Nanobody swaps against an Acidithrix DUF5318 protein

A tyrosine sits among the hydrophobic side chains on this target's strands, offering a binder both a ring to lean on and a hydroxyl to hydrogen-bond with. The target is a DUF5318 domain-containing protein from Acidithrix, possibly just one domain of it. Structures and outcomes here are all computed, with each swap judged from a predicted interface rather than measured.

Target: MERQSKIDISGVNERTVDFVLARRALLRAFGRGEVLKTEICDAQPELMRAALNLGKPKSSICPICRDTKLVSVYFAFGPKLPAHGRCLNSESEIDSILSRHIDAKVYEVEVCLNCKWNHLDRLLAPFVFGEESA

Starting nanobody: EVQLQESGGGLVQAGGSLRLSCAASGRTIIIAFMGWFRQAPGKEREFVAEILLGAGPTYYADSVKGRFTISRDNAKNTVYLQMNSLKPEDTAVYYCAAPRNPFSRNRYWGQGTQVTVSS

Co-folded model of the target and the binder:
């Protein structure tokens, strides 16, 4: 099923970019000692507050501390959103933003509440014919 | 550590163009995207443009859309901001950023490069 057929406004559809390969490469570099723990367990206080208050549980376990389940935080930017972005608390809110704004985007970030590991998992954005940029 | 070096700022007349560059060095594998912010005197730092590394989607602030273009050269770990049709309102210090996520926008910054647009 094409993602484009789900959104009936000016050809707008949902597009997903995932970062599985980047995540795996980073964790391999960490395992080889090429990246420091302080460089990847670096969630800022604002992200930690969002993860604590609005995080959605994941089934996966933190790849660094290996005992704590991760949470997902969803964070939106767009023309009618605050310049510093807006943390989202439901799937319906995500769908609403992406269906209403051609320039909106939603970041899905995984966070470990124990060690502050964090990584970008996905980017969700409206997919618009003729406006996709390189 | 990641180091960012901006270049390309300067003085230009309204309607003119400038191209800013930001070169990333160090442990660049930890970067998820690169982008530009700007700060005019007496104002808060504001988002200008960003590009996600890997897939390459770009995003712009409304105030620059259609006039500015962000691009990258993967071989050089370098991001460019082509600024066309410059206005006096574009006068600011332009900062390169290389965050790991949206909440890390203040983690890795360049020193800034001044852009001045005269009327």

Numbering is sequential along each chain, not an antibody scheme. That tyrosine is target Y107. Swaps are always in the binder, and each trial builds on the working design, the best so far.

We begin with R27W in CDR1 and L53F in CDR2, and predicted affinity is maintained. Binder R27 gives up a salt bridge to target E39 and a hydrogen bond to the target E34 backbone, while the tryptophan only grazes target L26. Position 53, previously without a steady partner, now meets target V17 and L123. The pose shifts, and gains may offset losses. Neither swap is kept.

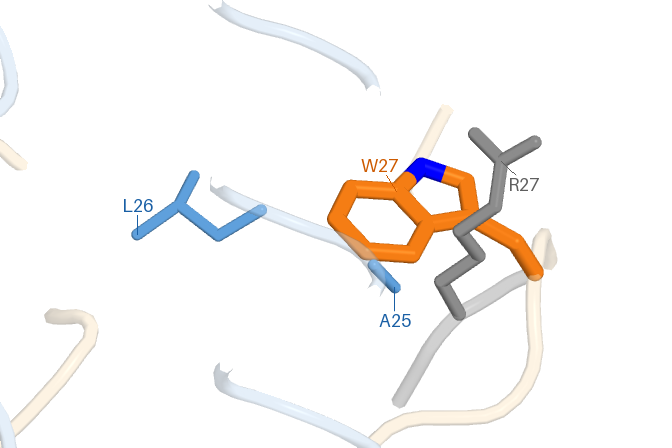
R27W near target A25 and L26, with the old side chain gray, the new one orange and target residues blue. In every panel, a dashed line is a polar contact in that particular model; the discussion ignores those that don't recur across predictions.

Incorporating E50Y and Y59L in CDR2 with N101R and R105F in CDR3 is predicted to cut affinity sharply. The variant has no reliable placement, so only the old contacts offer clues. Binder E50 pairs with target K105 and Y107, binder Y59 rests against target K105 and L123, and binder N101 hydrogen-bonds to target N118. Losing these together plausibly costs too much.

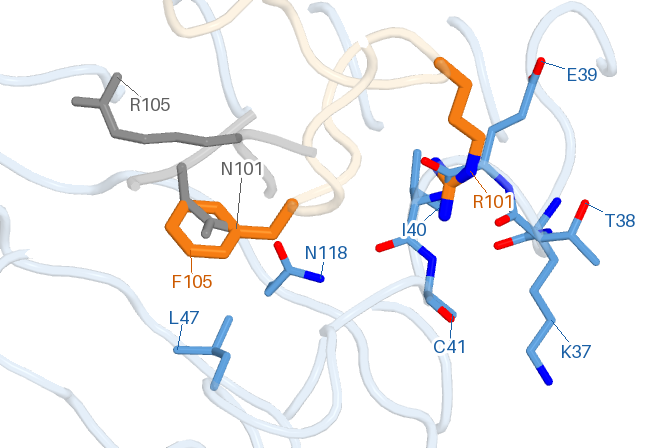
R105F and N101R near target E39, I40 and N118.

For L52S, Y59F, R100W and P102V, modelled affinity is far lower, again without a trustworthy pose. Binder R100 forms a salt bridge to target D42 and hydrogen bonds to target I40 and N118, a network tryptophan is unlikely to reproduce. But binder L52 also covers target F19 and L123, and binder P102 lies against target F77 and Y107, so the blame can't be assigned.

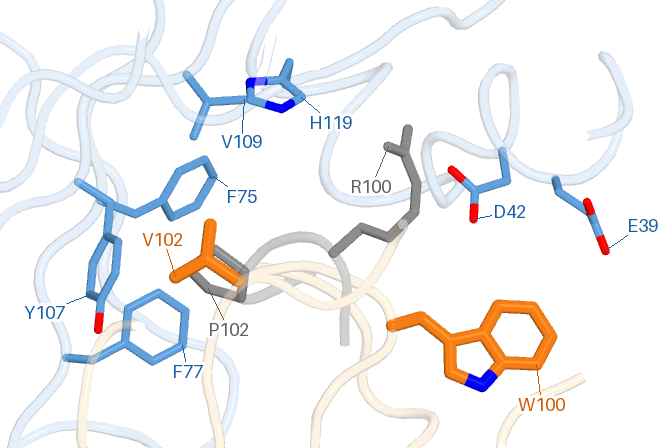
R100W and P102V near target D42, F77 and Y107.

The variant with I51L, L53W, P102Y and F103W is expected to bind much less strongly, and it finds no settled position. The CDR2 pair contributes little contact beforehand, whereas binder P102 and F103 fit against target F77, Y107, L47 and F75. Larger rings may crowd that surface.

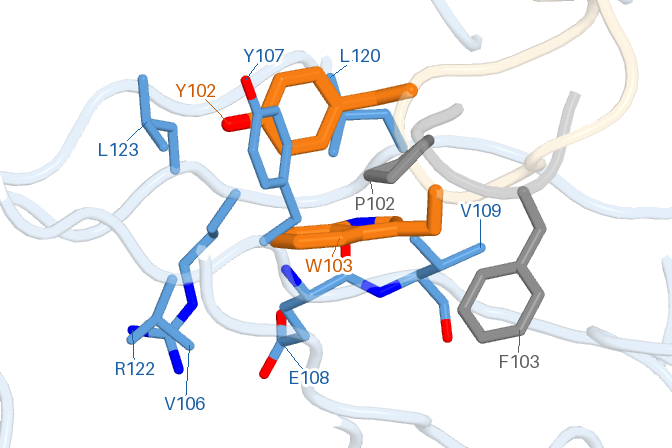
F103W and P102Y near target Y107, V109 and L120.

Following T58W in CDR2, predicted affinity holds level. The threonine only brushes target S133 and A134, and the tryptophan finds no lasting partner. As the pose shifts, binder Y59 gains target F77 and A83, but binder R27 loses its salt bridge. The starting sequence remains the working design.

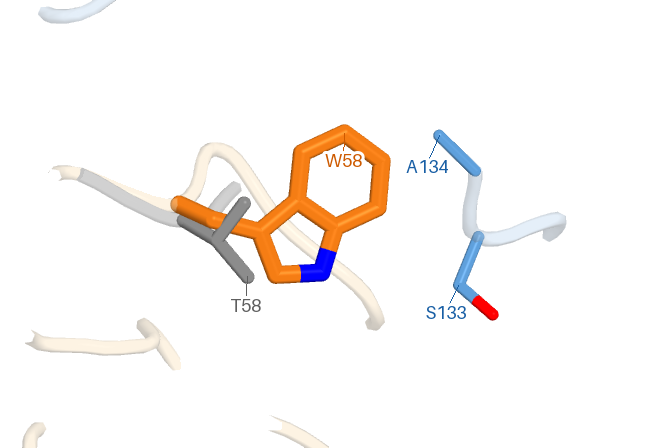
T58W near target S133 and A134.

Incorporating G54N in CDR2 and R105A in CDR3 should boost affinity, by the prediction. Neither original residue has a steady contact. Binder N54 just reaches target A22, while binder A105 settles against target D42 with a hydrogen bond between their backbones. The small side chain may let the loop approach more closely, though neither swap is tested alone. Both enter the working design.

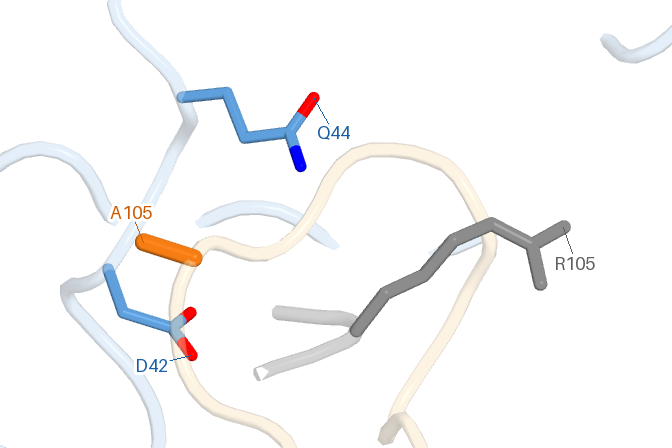
R105A near target D42 and Q44.

With R100N and F103N, computed affinity is far lower and no dependable pose emerges. By now binder F103 touches target L47, F75, F77, Y107, V109 and L120. Asparagine is a poor substitute in that greasy patch, and at position 100 it lacks the reach and charge that suit target D42. Either loss could be enough.

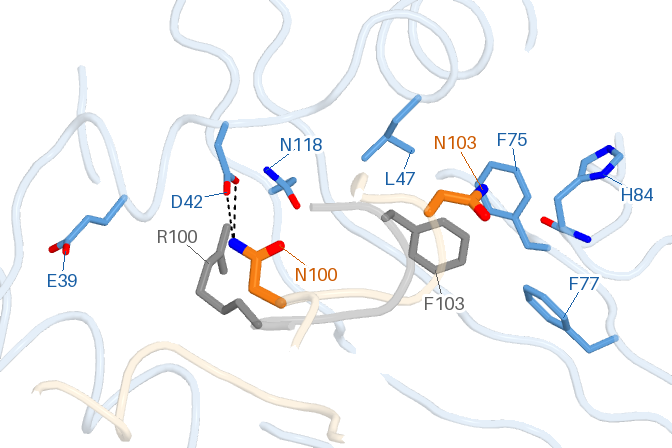
F103N and R100N near target D42, L47, F75 and N118.

A variant carrying I29L, P102H, A105R and R107L is predicted to bind much more weakly, with its placement uncertain. Binder I29 lies along target A25 and A29 in a helix, and binder R107 hardly reaches target Q44. Likelier suspects are the loss of the proline against target Y107 and the return of a long arginine where alanine nestles against target D42.

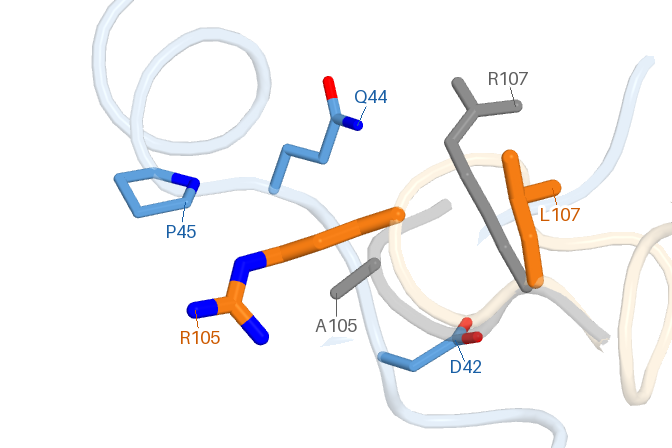
A105R and R107L near target D42, Q44 and P45.

After F33I, R100Y, A105V and N106L, predicted affinity drops steeply, leaving no credible complex. Binder F33 in CDR1 contacts target Y107 and L120, while the CDR3 residues all engage target D42, with binder N106 also bonding to the target T38 backbone. More hydrophobic side chains probably suit that acidic loop badly.

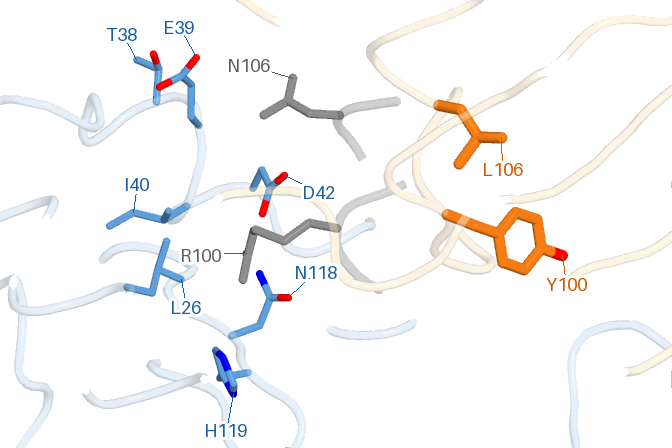
R100Y and N106L near target T38, D42 and N118.

Incorporating N101T and P102R is expected to reduce affinity greatly, and the pose is unresolved. Binder N101 hydrogen-bonds to target N118 and touches target L120, and binder P102 sits against target Y107. Trading a compact, rigid ring for a long charged chain may unsettle the loop, though the threonine could contribute too.

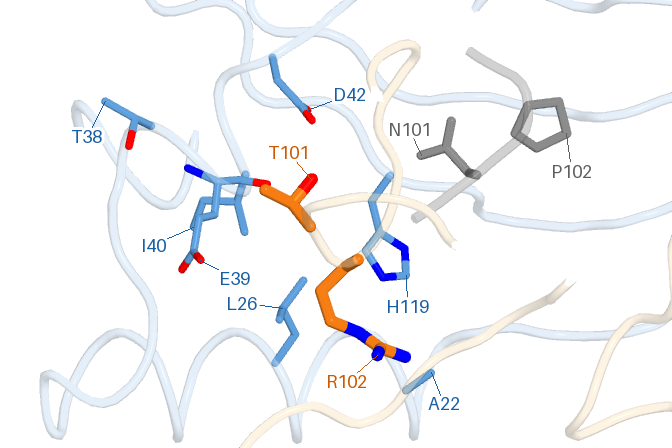
P102R and N101T near target I40, D42 and H119.

For S104A in CDR3, modelled affinity is lower. Serine and alanine make the same backbone hydrogen bond to target Q44, and far away binder A55 loses target V17. The local contacts don't explain the decline.

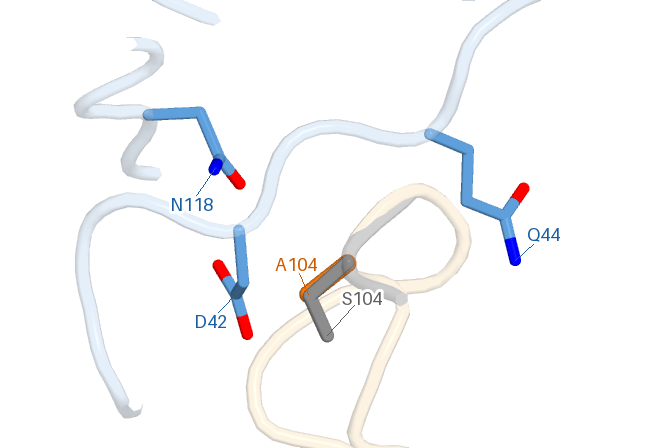
S104A near target D42, Q44 and N118.

The I30Y and P102I variant is predicted to bind less strongly. Binder I30 rests between target L26 and V35, but the tyrosine meets target A22 instead, and binder R27 loses its salt bridge to target E39 as the pose moves. The new isoleucine keeps target Y107 and adds F77, so displacement of CDR1 is a plausible cause.

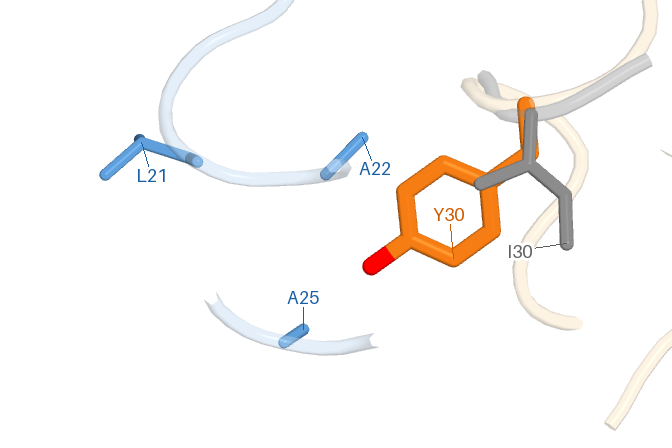
I30Y near target L21, A22 and A25.

Following L52D in CDR2, predicted affinity increases greatly. The leucine contacts target F19, whereas the aspartate lies against target Y107 and hydrogen-bonds to it. A carboxylate is a good acceptor for a tyrosine hydroxyl, which probably explains much of the gain. Binder N54 and A55 take over target F19, so that ring stays covered. This lone swap is carried forward.

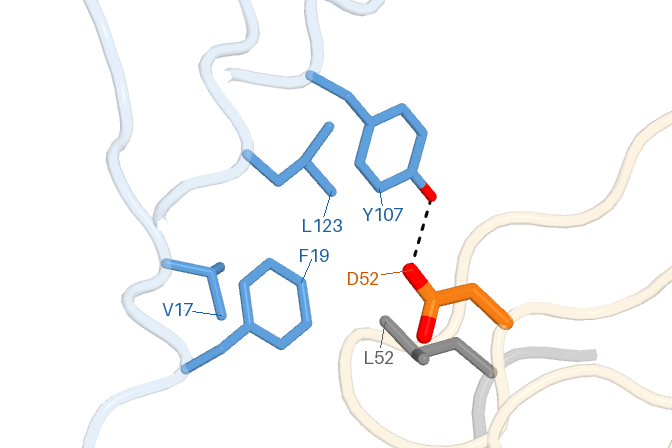
L52D near target V17, F19, Y107 and L123.

Incorporating N54D in CDR2 and Y108L in CDR3 is predicted to leave affinity about the same. Aspartate touches target F19 just as asparagine does. Binder Y108 loses a hydrogen bond to target E39 and the leucine finds no replacement, suggesting that bond is dispensable or compensated. The working design stays put.

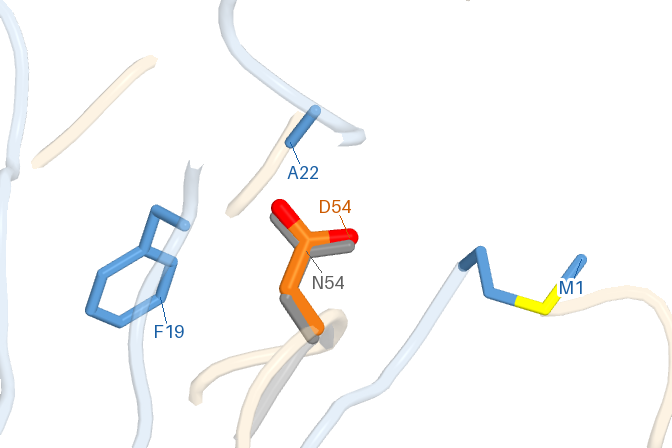
N54D near target M1, F19 and A22.

With I30L, A55T, P99K and S104P, computed affinity is far higher. Binder L30 keeps target V35 and adds E39, and binder T55 adds target L123 to V17 and F19. Binder P104 exchanges the serine's backbone bond to target Q44 for contact with target E46 and F75, and may stiffen CDR3. Position 99 has no steady partner either way. Fuller packing is a reasonable explanation, but the credit belongs to the group, which joins the working design.

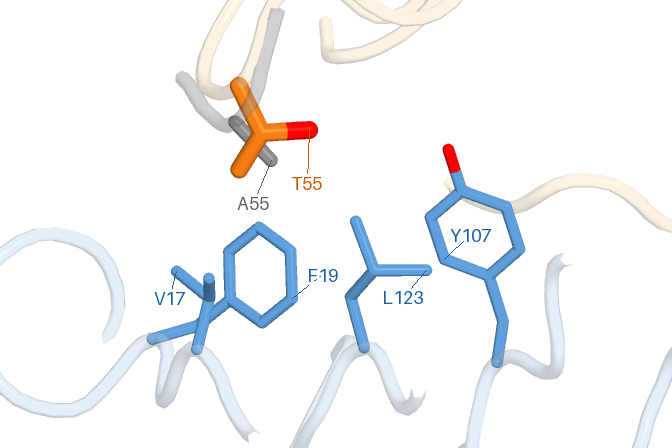
A55T near target V17, F19, Y107 and L123.

The variant with P57S, N101T, P104S and A105S is expected to bind less strongly. Position 57 keeps target K105. Binder T101 still bonds to target N118 but lacks the asparagine's contacts with target Q44 and V109. Binder S104 regains the bond to target Q44 while giving up E46 and F75, and binder S105 moves from target Q44 to D42. Thinner CDR3 packing may be responsible, and these swaps are dropped.

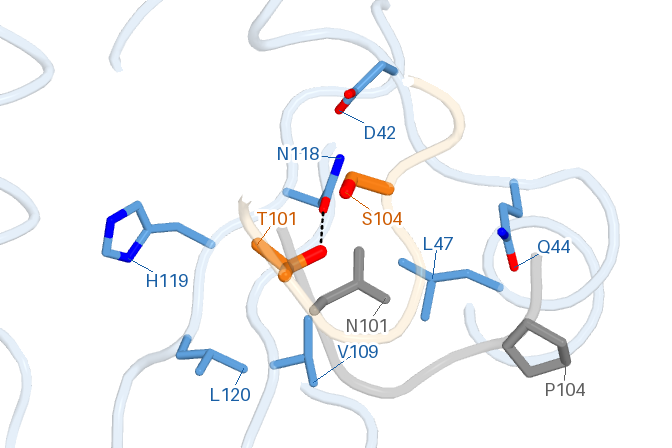
N101T and P104S near target Q44, V109 and N118.

The best design overall therefore carries I30L, L52D, G54N, A55T, P99K, S104P and R105A. It has a confidently modelled interface and is predicted to bind far better than the start.

Final nanobody: EVQLQESGGGLVQAGGSLRLSCAASGRTILIAFMGWFRQAPGKEREFVAEIDLNTGPTYYADSVKGRFTISRDNAKNTVYLQMNSLKPEDTAVYYCAAKRNPFPANRYWGQGTQVTVSS

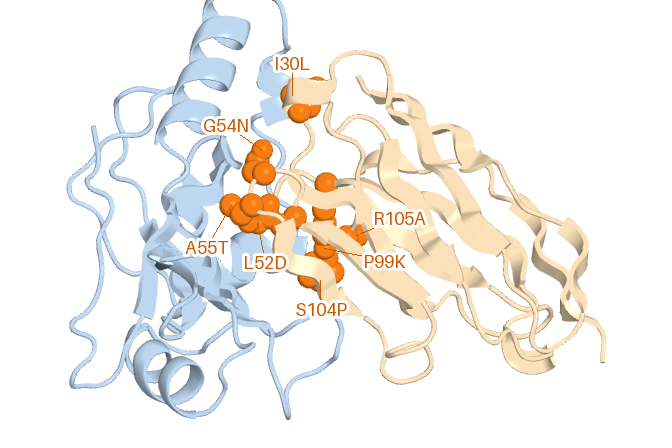
The whole final complex, with the target pale blue, the binder pale orange and the changed side chains as orange spheres.

For this target, the predictions favor a hydrogen-bond acceptor facing target Y107, and aspartate at binder 52 is the best-supported single choice. They favor binder P102, F103 and P104 across the patch around target L47, F75 and F77, with binder R100 and N101 supplying polar contacts to target D42, Q44 and N118. Small residues suit binder 105 and 55, the latter against target V17, F19 and L123, while aliphatic side chains at binder 29 and 30 cover target A25, L26 and V35.

The predictions argue against bulk at binder 30 and extra aromatics where there is nothing to touch. Be most wary of replacing binder 100 through 103. Every variant that does so fares worse, although each carries several swaps, so the evidence concerns that stretch as a whole.